Mutating a minibinder against a Gallaecimonas DUF2914 protein

A tryptophan, set in a strand with arginines nearby, is the landmark of this site on the DUF2914 domain-containing protein from Gallaecimonas. The binder is a 63-residue miniprotein. Nothing here is measured: every structure and outcome is a computer prediction.

Target (possibly one domain of the protein): MGLALPALAQDLQLARSLLCRDVVQREPAGIIEAEQLPAGVDKLVLFTEIKDGSGQKVHHRWYHNGELQADVALRIGADRWRTWSEKKVSPGQWRLEVLNDGGDLLYQRTLTLGPVESPSP

Starting binder: DEDEEYERAYRRYREYVDYYAAKYPDVDLVVKYIDEENNLMGFQLYLDNELIAELTVRVRREQ

Here is the predicted structure of the unmutated complex.
């Protein structure tokens, strides 16, 4: 140990994390900035680009009306890694999370999908 | 402006995705990735949080 070398795994960098409608040619398309989406949307995409995370994982979590619907581990295999989950969705309150291997929250997004008005009799 | 090998590999990848989507119509989540360093593209199909199918496609033969 003659030199000051990093002995720890590099902290991964979440270079991009965003919600979109699709991925076309390796890039997110139909980027969603709104907190409300119309009822016709039946698929959402959580797109993540990770740098310096080779050998690590990120987790995508999808919650619907407070209930966990999906929790998937996405392997990172290179210095610049694009990976995304595409989820079949239905109306309601959605919360999306990206976490590292240690369970640290790196990104969170909430939105409402479907009718903007309350159900009425 | 990608080379022809990449475009052919991408078309094969899309065909596999379409084939598996038709075979497993109840899939509710798909994970996808592009590994430019190792020239791979892949997907994993999930139903009720369980992995039911996956495939990795090689984009190029050699480096």
């Amino acid at each position: 140990m003659g030199l000051a070398l990093p002995a720890l795994a590099q902290d991964l960098q979440l270079a991009r994390s965003l919600l979109c409608r699709d991925v076309v040619q390796r890039e997110p398309a139909g980027i969603i900035e709104a907190e409300q989406l119309p009822a016709g949307v039946d698929k959402l995409v959580l797109f993540t680009e990770i740098k310096d995370g080779s050998g690590q994982k990120v987790h995508h979590r999808w919650y619907h009306n407070g209930e966990l619907q999906a929790d998937v581990a996405l392997r990172i295999g290179a210095d610049r890694w694009r990976t995304w989950s595409e989820k079949k969705v239905s109306p309601g309150q959605w919360r999306l999370e990206v976490l590292n291997d240690g369970g640290d929250l790196l990104y969170q997004r909430t939105l409402t999908l479907g009718p903007v008005e309350s159900p009425s009799p | 402006d990608e080379d022809e090998e990449y475009e052919r590999a991408y078309r094969r990848y899309r065909e596999y995705v379409d084939y598996y989507a038709a075979k497993y119509p109840d899939v509710d989540l798909v994970v996808k990735y592009i590994d430019e360093e190792n020239n791979l593209m892949g997907f994993q199909l999930y139903l009720d949080n369980e992995l039911i199918a996956e495939l990795t496609v090689r984009v190029r033969r050699e480096q």

The binder's first strand pairs with the target from R82 to K88, including that tryptophan, W84, while its first helix reaches target R26. Each round mutates the current lead, initially the starting binder, and is compared with it.

Round 1. What follows from Y to M at position 13, K to G at 32 and Y to F at 33? Result: The combination is predicted to be advantageous and becomes the current lead. In the first strand, G32 gives up lysine's packing and its salt bridge to target E86, but keeps the backbone hydrogen bonds to target T83 and W84. F33 rests on target W81 and T83 as tyrosine did, and helix position 13 has no lasting contact either way. Binder Y10 gains contacts with target V23 and R26. No single mutation can be credited.

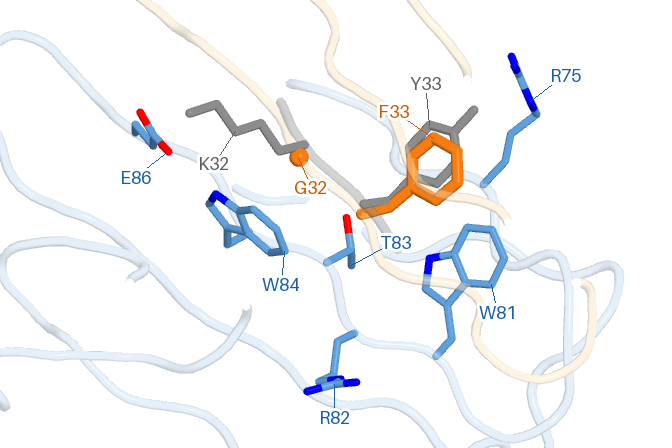
K to G at 32 and Y to F at 33 near target W81, T83, W84 and E86, with old side chains gray, new ones orange and target residues blue. Only one of the repeated predictions is pictured each time, with dashes for its possible hydrogen bonds; the description keeps to bonds found in a majority of the models.

Round 2. How does the lead take L to F at position 29, E to R at 36 and E to V at 54? Result: The set is predicted to be highly damaging. Loop residue E36 forms salt bridges with target R26 and R82, whereas arginine sets like charges together, the likely cause. F29 extends leucine's packing to target W62 and S85, and position 54 stays off the interface.

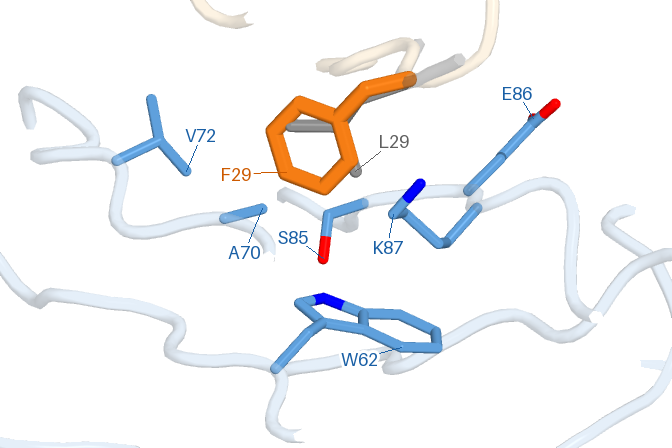
L to F at 29, with target W62, A70, V72 and K87.

Round 3. What about D to E at position 28, F to S at 33 and D to F at 35, all in the first strand? Result: These are predicted to be very damaging. E28 makes a salt bridge to target K87 but loses the backbone hydrogen bonds to K87 and K88. Small S33 cannot cover target W81 and T83, and F35 only grazes W81. The strand probably loosens at both ends.

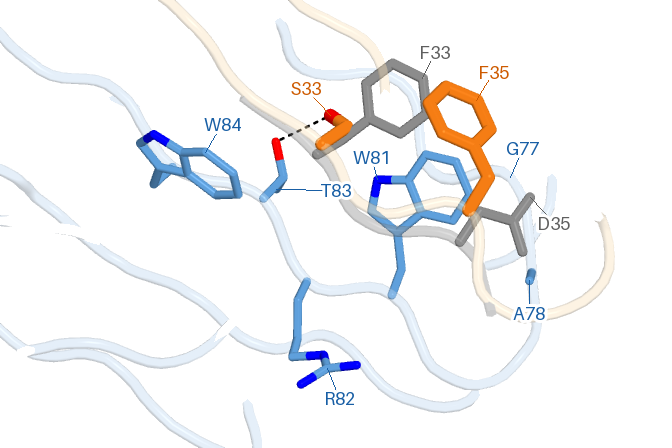
F to S at 33 and D to F at 35, with target W81 and T83.

Round 4. What comes of Y to K at position 10, E to R at 36 and F to A at 43? Result: A severely damaging effect is predicted. R36 again faces target R26 and R82, and A43, in the second strand, loses the ring that lay against target W84. Either could explain the decline. K10 exchanges tyrosine's packing for a salt bridge to target D22.

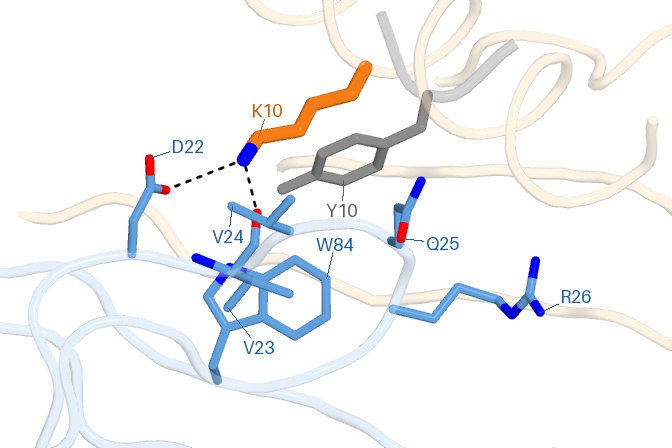
Y to K at 10, with target D22, V23, R26 and W84.

Round 5. How do E to I at position 7, E to K at 36 and Q to A at 44 fare? Result: They are predicted to be damaging. K36 replaces two salt bridges with a positive charge beside target R26, the likeliest problem. I7 still touches target Q25 but cannot pair with R26, and A44 loses only a glancing contact with target R75.

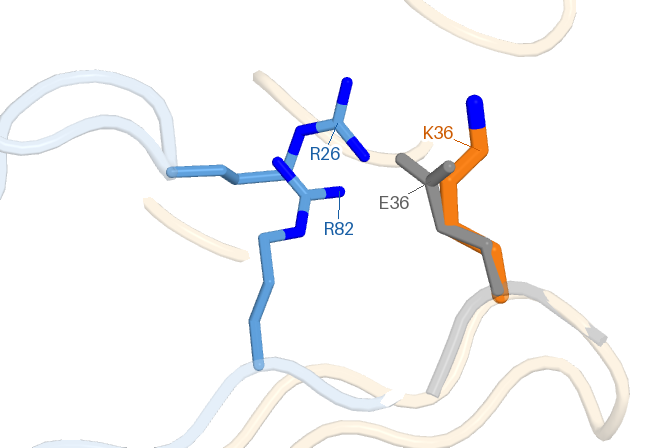
E to K at 36, with target R26 and R82.

Round 6. What do L to D at position 29 and Y to V at 46 do? Result: The pair is predicted to be strongly damaging. D29 gains a salt bridge to target K87 but brings a charge against nonpolar target V72, which V46 no longer reaches. Binder D28 also loses its backbone bonds. This patch seems to prefer hydrophobic cover.

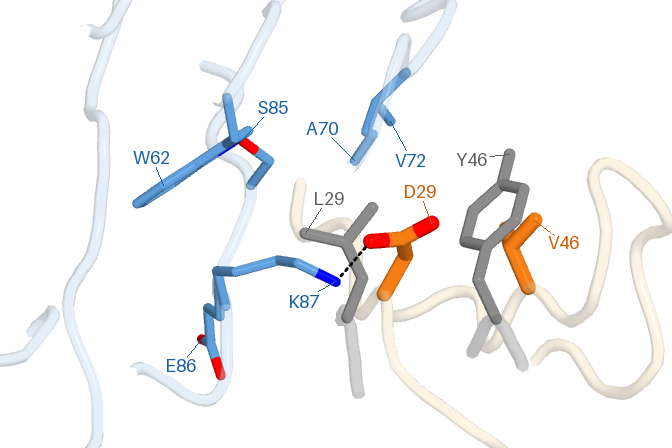
L to D at 29 and Y to V at 46, with target A70, V72 and K87.

Round 7. And E to D at position 7 with L to V at 29? Result: This is predicted to be tolerated, with no real change, so the lead stays. D7 trades the salt bridge with target R26 for a hydrogen bond to target Q25. V29 leaves target A70 and V72 and touches only K87, suggesting that leucine's full reach is dispensable.

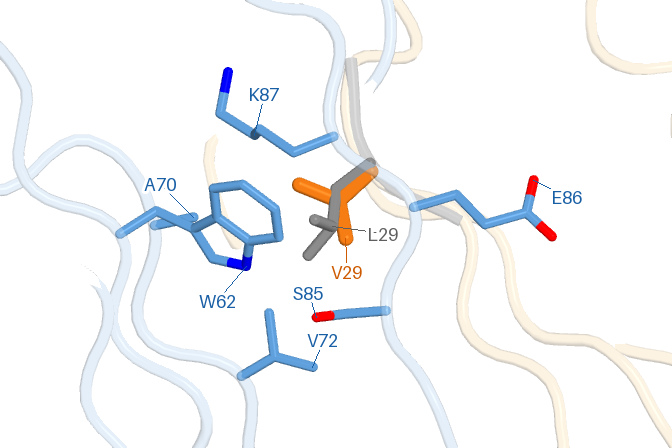
L to V at 29, with target A70, V72 and K87.

Round 8. What happens with D to Y at position 28 and I to E at 34? Result: The prediction is a highly damaging change. E34 forms salt bridges with target R26 and R82 but abandons isoleucine's packing on target W84. Y28 leans on target K88 without the earlier backbone bonds. The new charge pairs apparently cannot repay these losses.

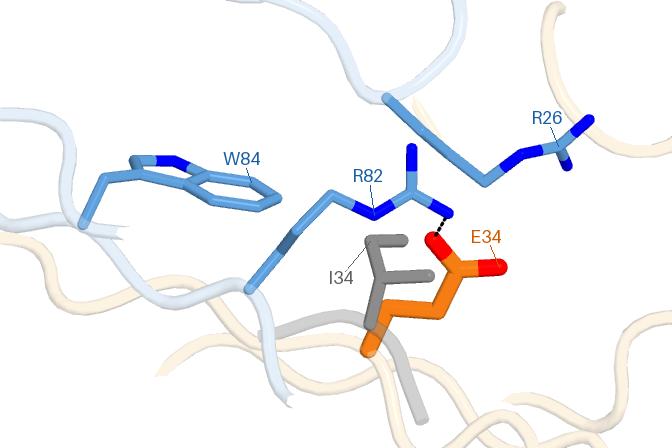
I to E at 34, with target R26, R82 and W84.

Round 9. How does the binder respond to D to N at position 3, Y to V at 10 and Y to R at 46? Result: Together they are predicted to be very damaging. N3, like aspartate, hardly meets target R26, and V10 loses all of tyrosine's contacts. R46 still lies on target V72, but a charged group may suit that nonpolar surface poorly. The blame cannot be apportioned.

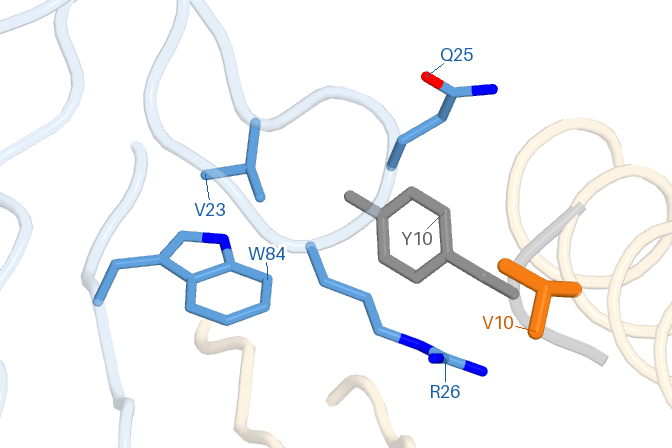
Y to V at 10, with target V23, R26 and W84.

Round 10. What is the effect of Y to V at position 10, D to Q at 28 and F to Y at 33? Result: It is predicted to be damaging. V10 again loses touch with the target, while Y33 packs as phenylalanine does. Q28 keeps the backbone bond to target K87, but both it and binder P25 lose theirs to target K88, so frayed strand pairing may contribute.

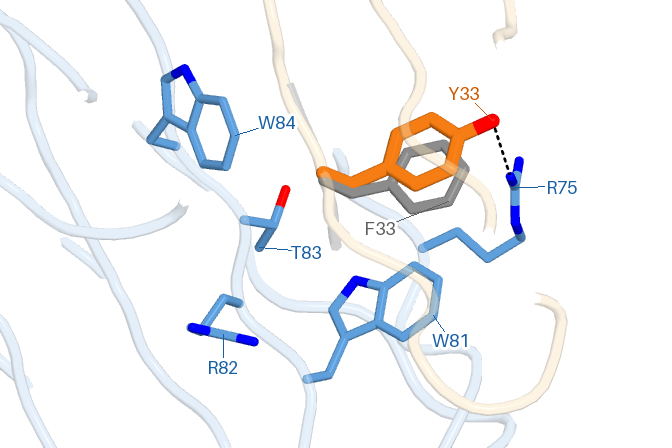
F to Y at 33, with target W81 and T83.

Round 11. Where do Y to F at position 10, L to Q at 29 and Q to N at 44 lead? Result: This trio is predicted to be damaging. F10 keeps its packing but lacks the hydroxyl that bonds to the backbone of target V23, and N44 loses a faint contact. Q29 leaves target A70 and puts a polar amide on target V72, plausibly the larger cost.

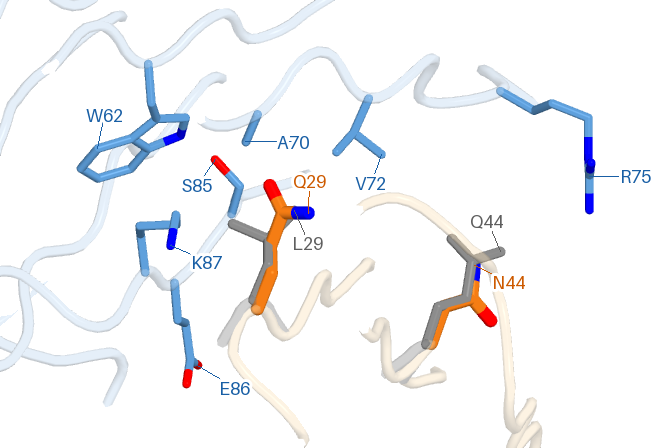
L to Q at 29 and Q to N at 44, with target A70, V72, R75 and K87.

Round 12. What about Y to S at position 10 and I to V at 34? Result: The pair is predicted to be tolerated, leaving the lead in place. V34 loses side-chain contact with target R82 but keeps the backbone bond and the packing on target R26 and W84. S10 has no lasting contact, so losing tyrosine's contacts probably does not by itself explain the earlier declines.

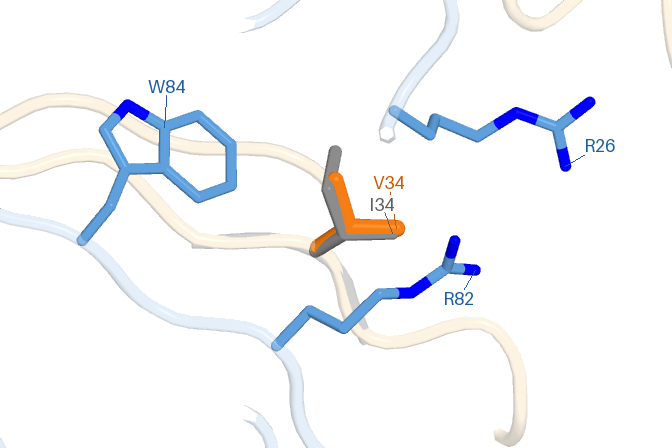
I to V at 34, with target R26, R82 and W84.

Round 13. How do Y to M at position 6 and V to I at 30 fare? Result: They are predicted to be advantageous, and this design becomes the current lead. I30 keeps valine's backbone bond and packing with target E86, while M6 largely withdraws from target R26. Binder D3 gains a hydrogen bond to R26, and binder E36 now packs against target R82. The helix may settle better, though neither mutation is tested alone.

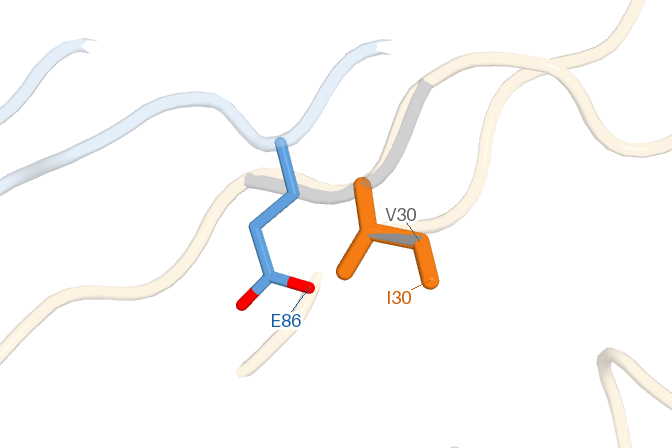
V to I at 30, with target E86.

Round 14. What follows from E to A at position 5 and D to A at 18? Result: Both together are predicted to be tolerated, with no net effect, and are not kept. Neither helix position contacts the target steadily before or after, which fits the outcome.

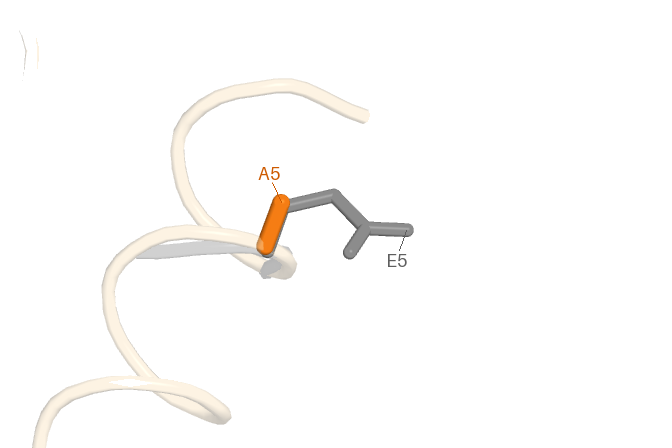
E to A at 5, with no target residue near enough to draw.

Round 15. What do Y to F at position 10, V to T at 31 and L to K at 40 bring? Result: They are predicted to be tolerated, without displacing the lead. F10 packs against target V23 instead of hydrogen bonding to it. T31, branched like valine, still covers target V72 and L74 and adds S85. Position 40 remains away from the target.

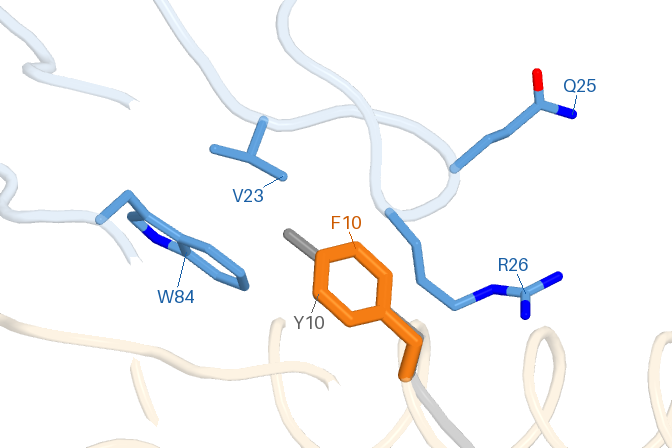
Y to F at 10, with target V23, R26 and W84.

Round 16. And E to A at position 5, Y to F at 10 and R to S at 60? Result: The prediction is a tolerated change, level with the lead, which stays. Positions 5 and 60 make no lasting contact, and F10 keeps a ring on target R26 and W84. The tyrosine hydroxyl appears optional.

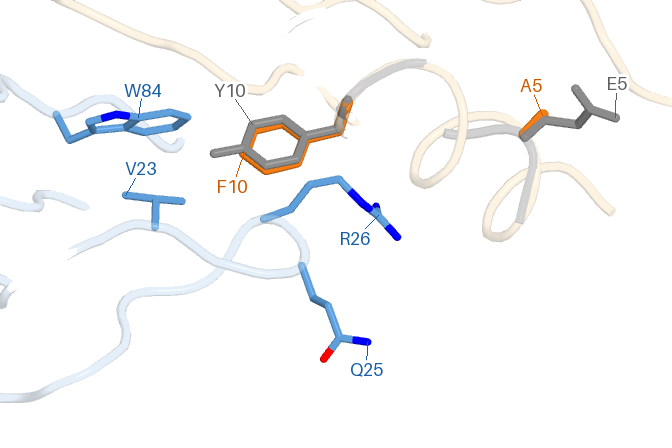
Y to F at 10 and E to A at 5, with target V23, R26 and W84.

Round 17. What comes of R to K at position 14 and V to T at 31? Result: These are predicted to be tolerated, with no gain to keep. Helix residue R14 pairs with target E86 but sits near positive target K43, whereas K14 pairs with target D22, perhaps an even trade. T31 again preserves valine's packing.

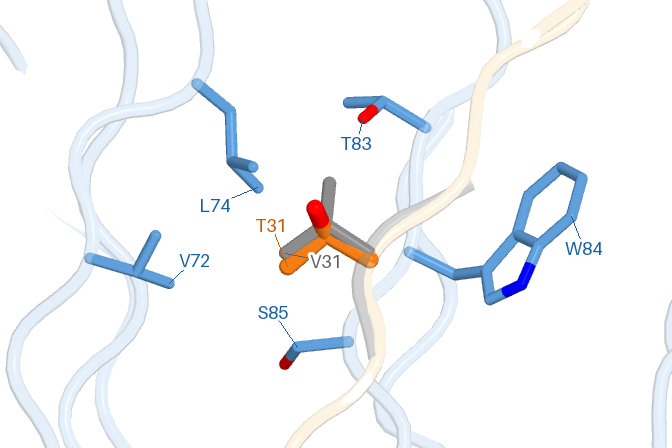
V to T at 31, with target V72, L74 and S85.

Round 18. How does the lead take E to L at position 7, L to V at 29 and G to S at 32? Result: The set is predicted to be tolerated, and the lead is unchanged. L7 loses the salt bridge to target R26, and V29 again touches only target K87. S32 keeps the backbone bonds and adds packing on target W84, so a small side chain seems to fit here.

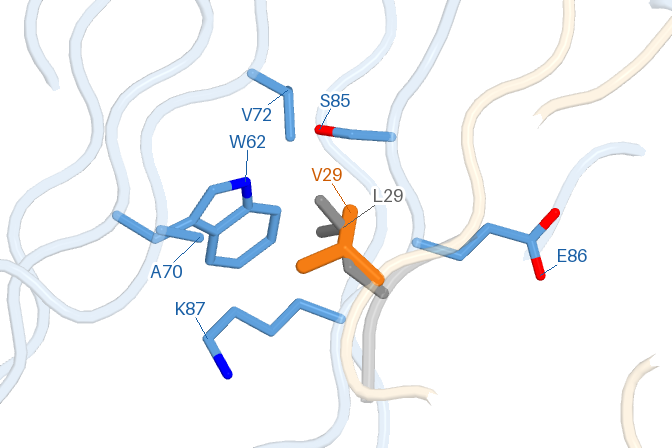
L to V at 29, with target A70, V72 and K87.

Round 19. What happens with R to Y at position 14 and I to Y at 34? Result: The pair is predicted to be severely damaging. Y14 loses the salt bridge to target E86. Y34 touches the same target residues as isoleucine, R26, R82 and W84, but binder D3 loses its hold on R26 and binder E36 nears negative target E49. The bulky ring may crowd its neighbors out of position.

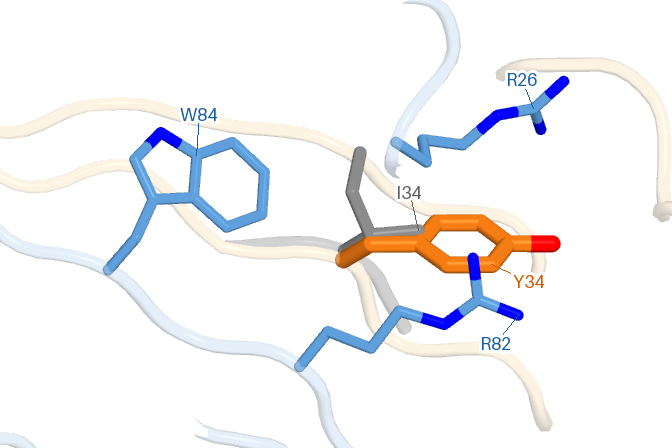
I to Y at 34, with target R26, R82 and W84.

The best design comes from round 13 and carries M6, M13, I30, G32 and F33. It is predicted to be far better than the start, with a confidently modelled interface.

Final binder: DEDEEMERAYRRMREYVDYYAAKYPDVDLIVGFIDEENNLMGFQLYLDNELIAELTVRVRREQ

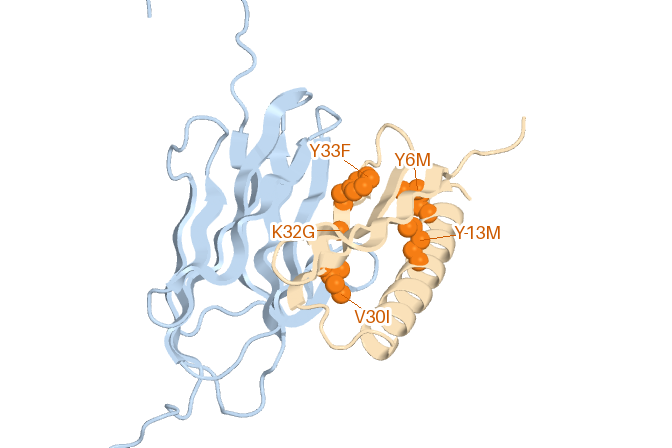
The final complex, with the target pale blue, the binder pale orange and side chains that differ from the start as orange spheres.

What does this target want? Mutations come in groups, so each preference is an inference. The predictions favor continuous backbone pairing from binder positions 28 to 34 along target R82 to K88. They favor aspartate at 28, since every replacement loses the backbone bond to target K88 and occurs in a poorer design.

Among side chains, they favor leucine or valine at 29, isoleucine at 30, valine or threonine at 31, and glycine or serine at 32. Position 34 suits isoleucine or valine beside target W84, and 36 suits glutamate facing target R26 and R82. Rings at 33, 43 and 46 cover target W81, W84 and V72 respectively. Helix positions 7 and 10 are more forgiving.

The predictions argue against positive charge at 36, polar or charged residues at 29, charge or bulk at 34, and shrinking the rings at 33, 43 and 46.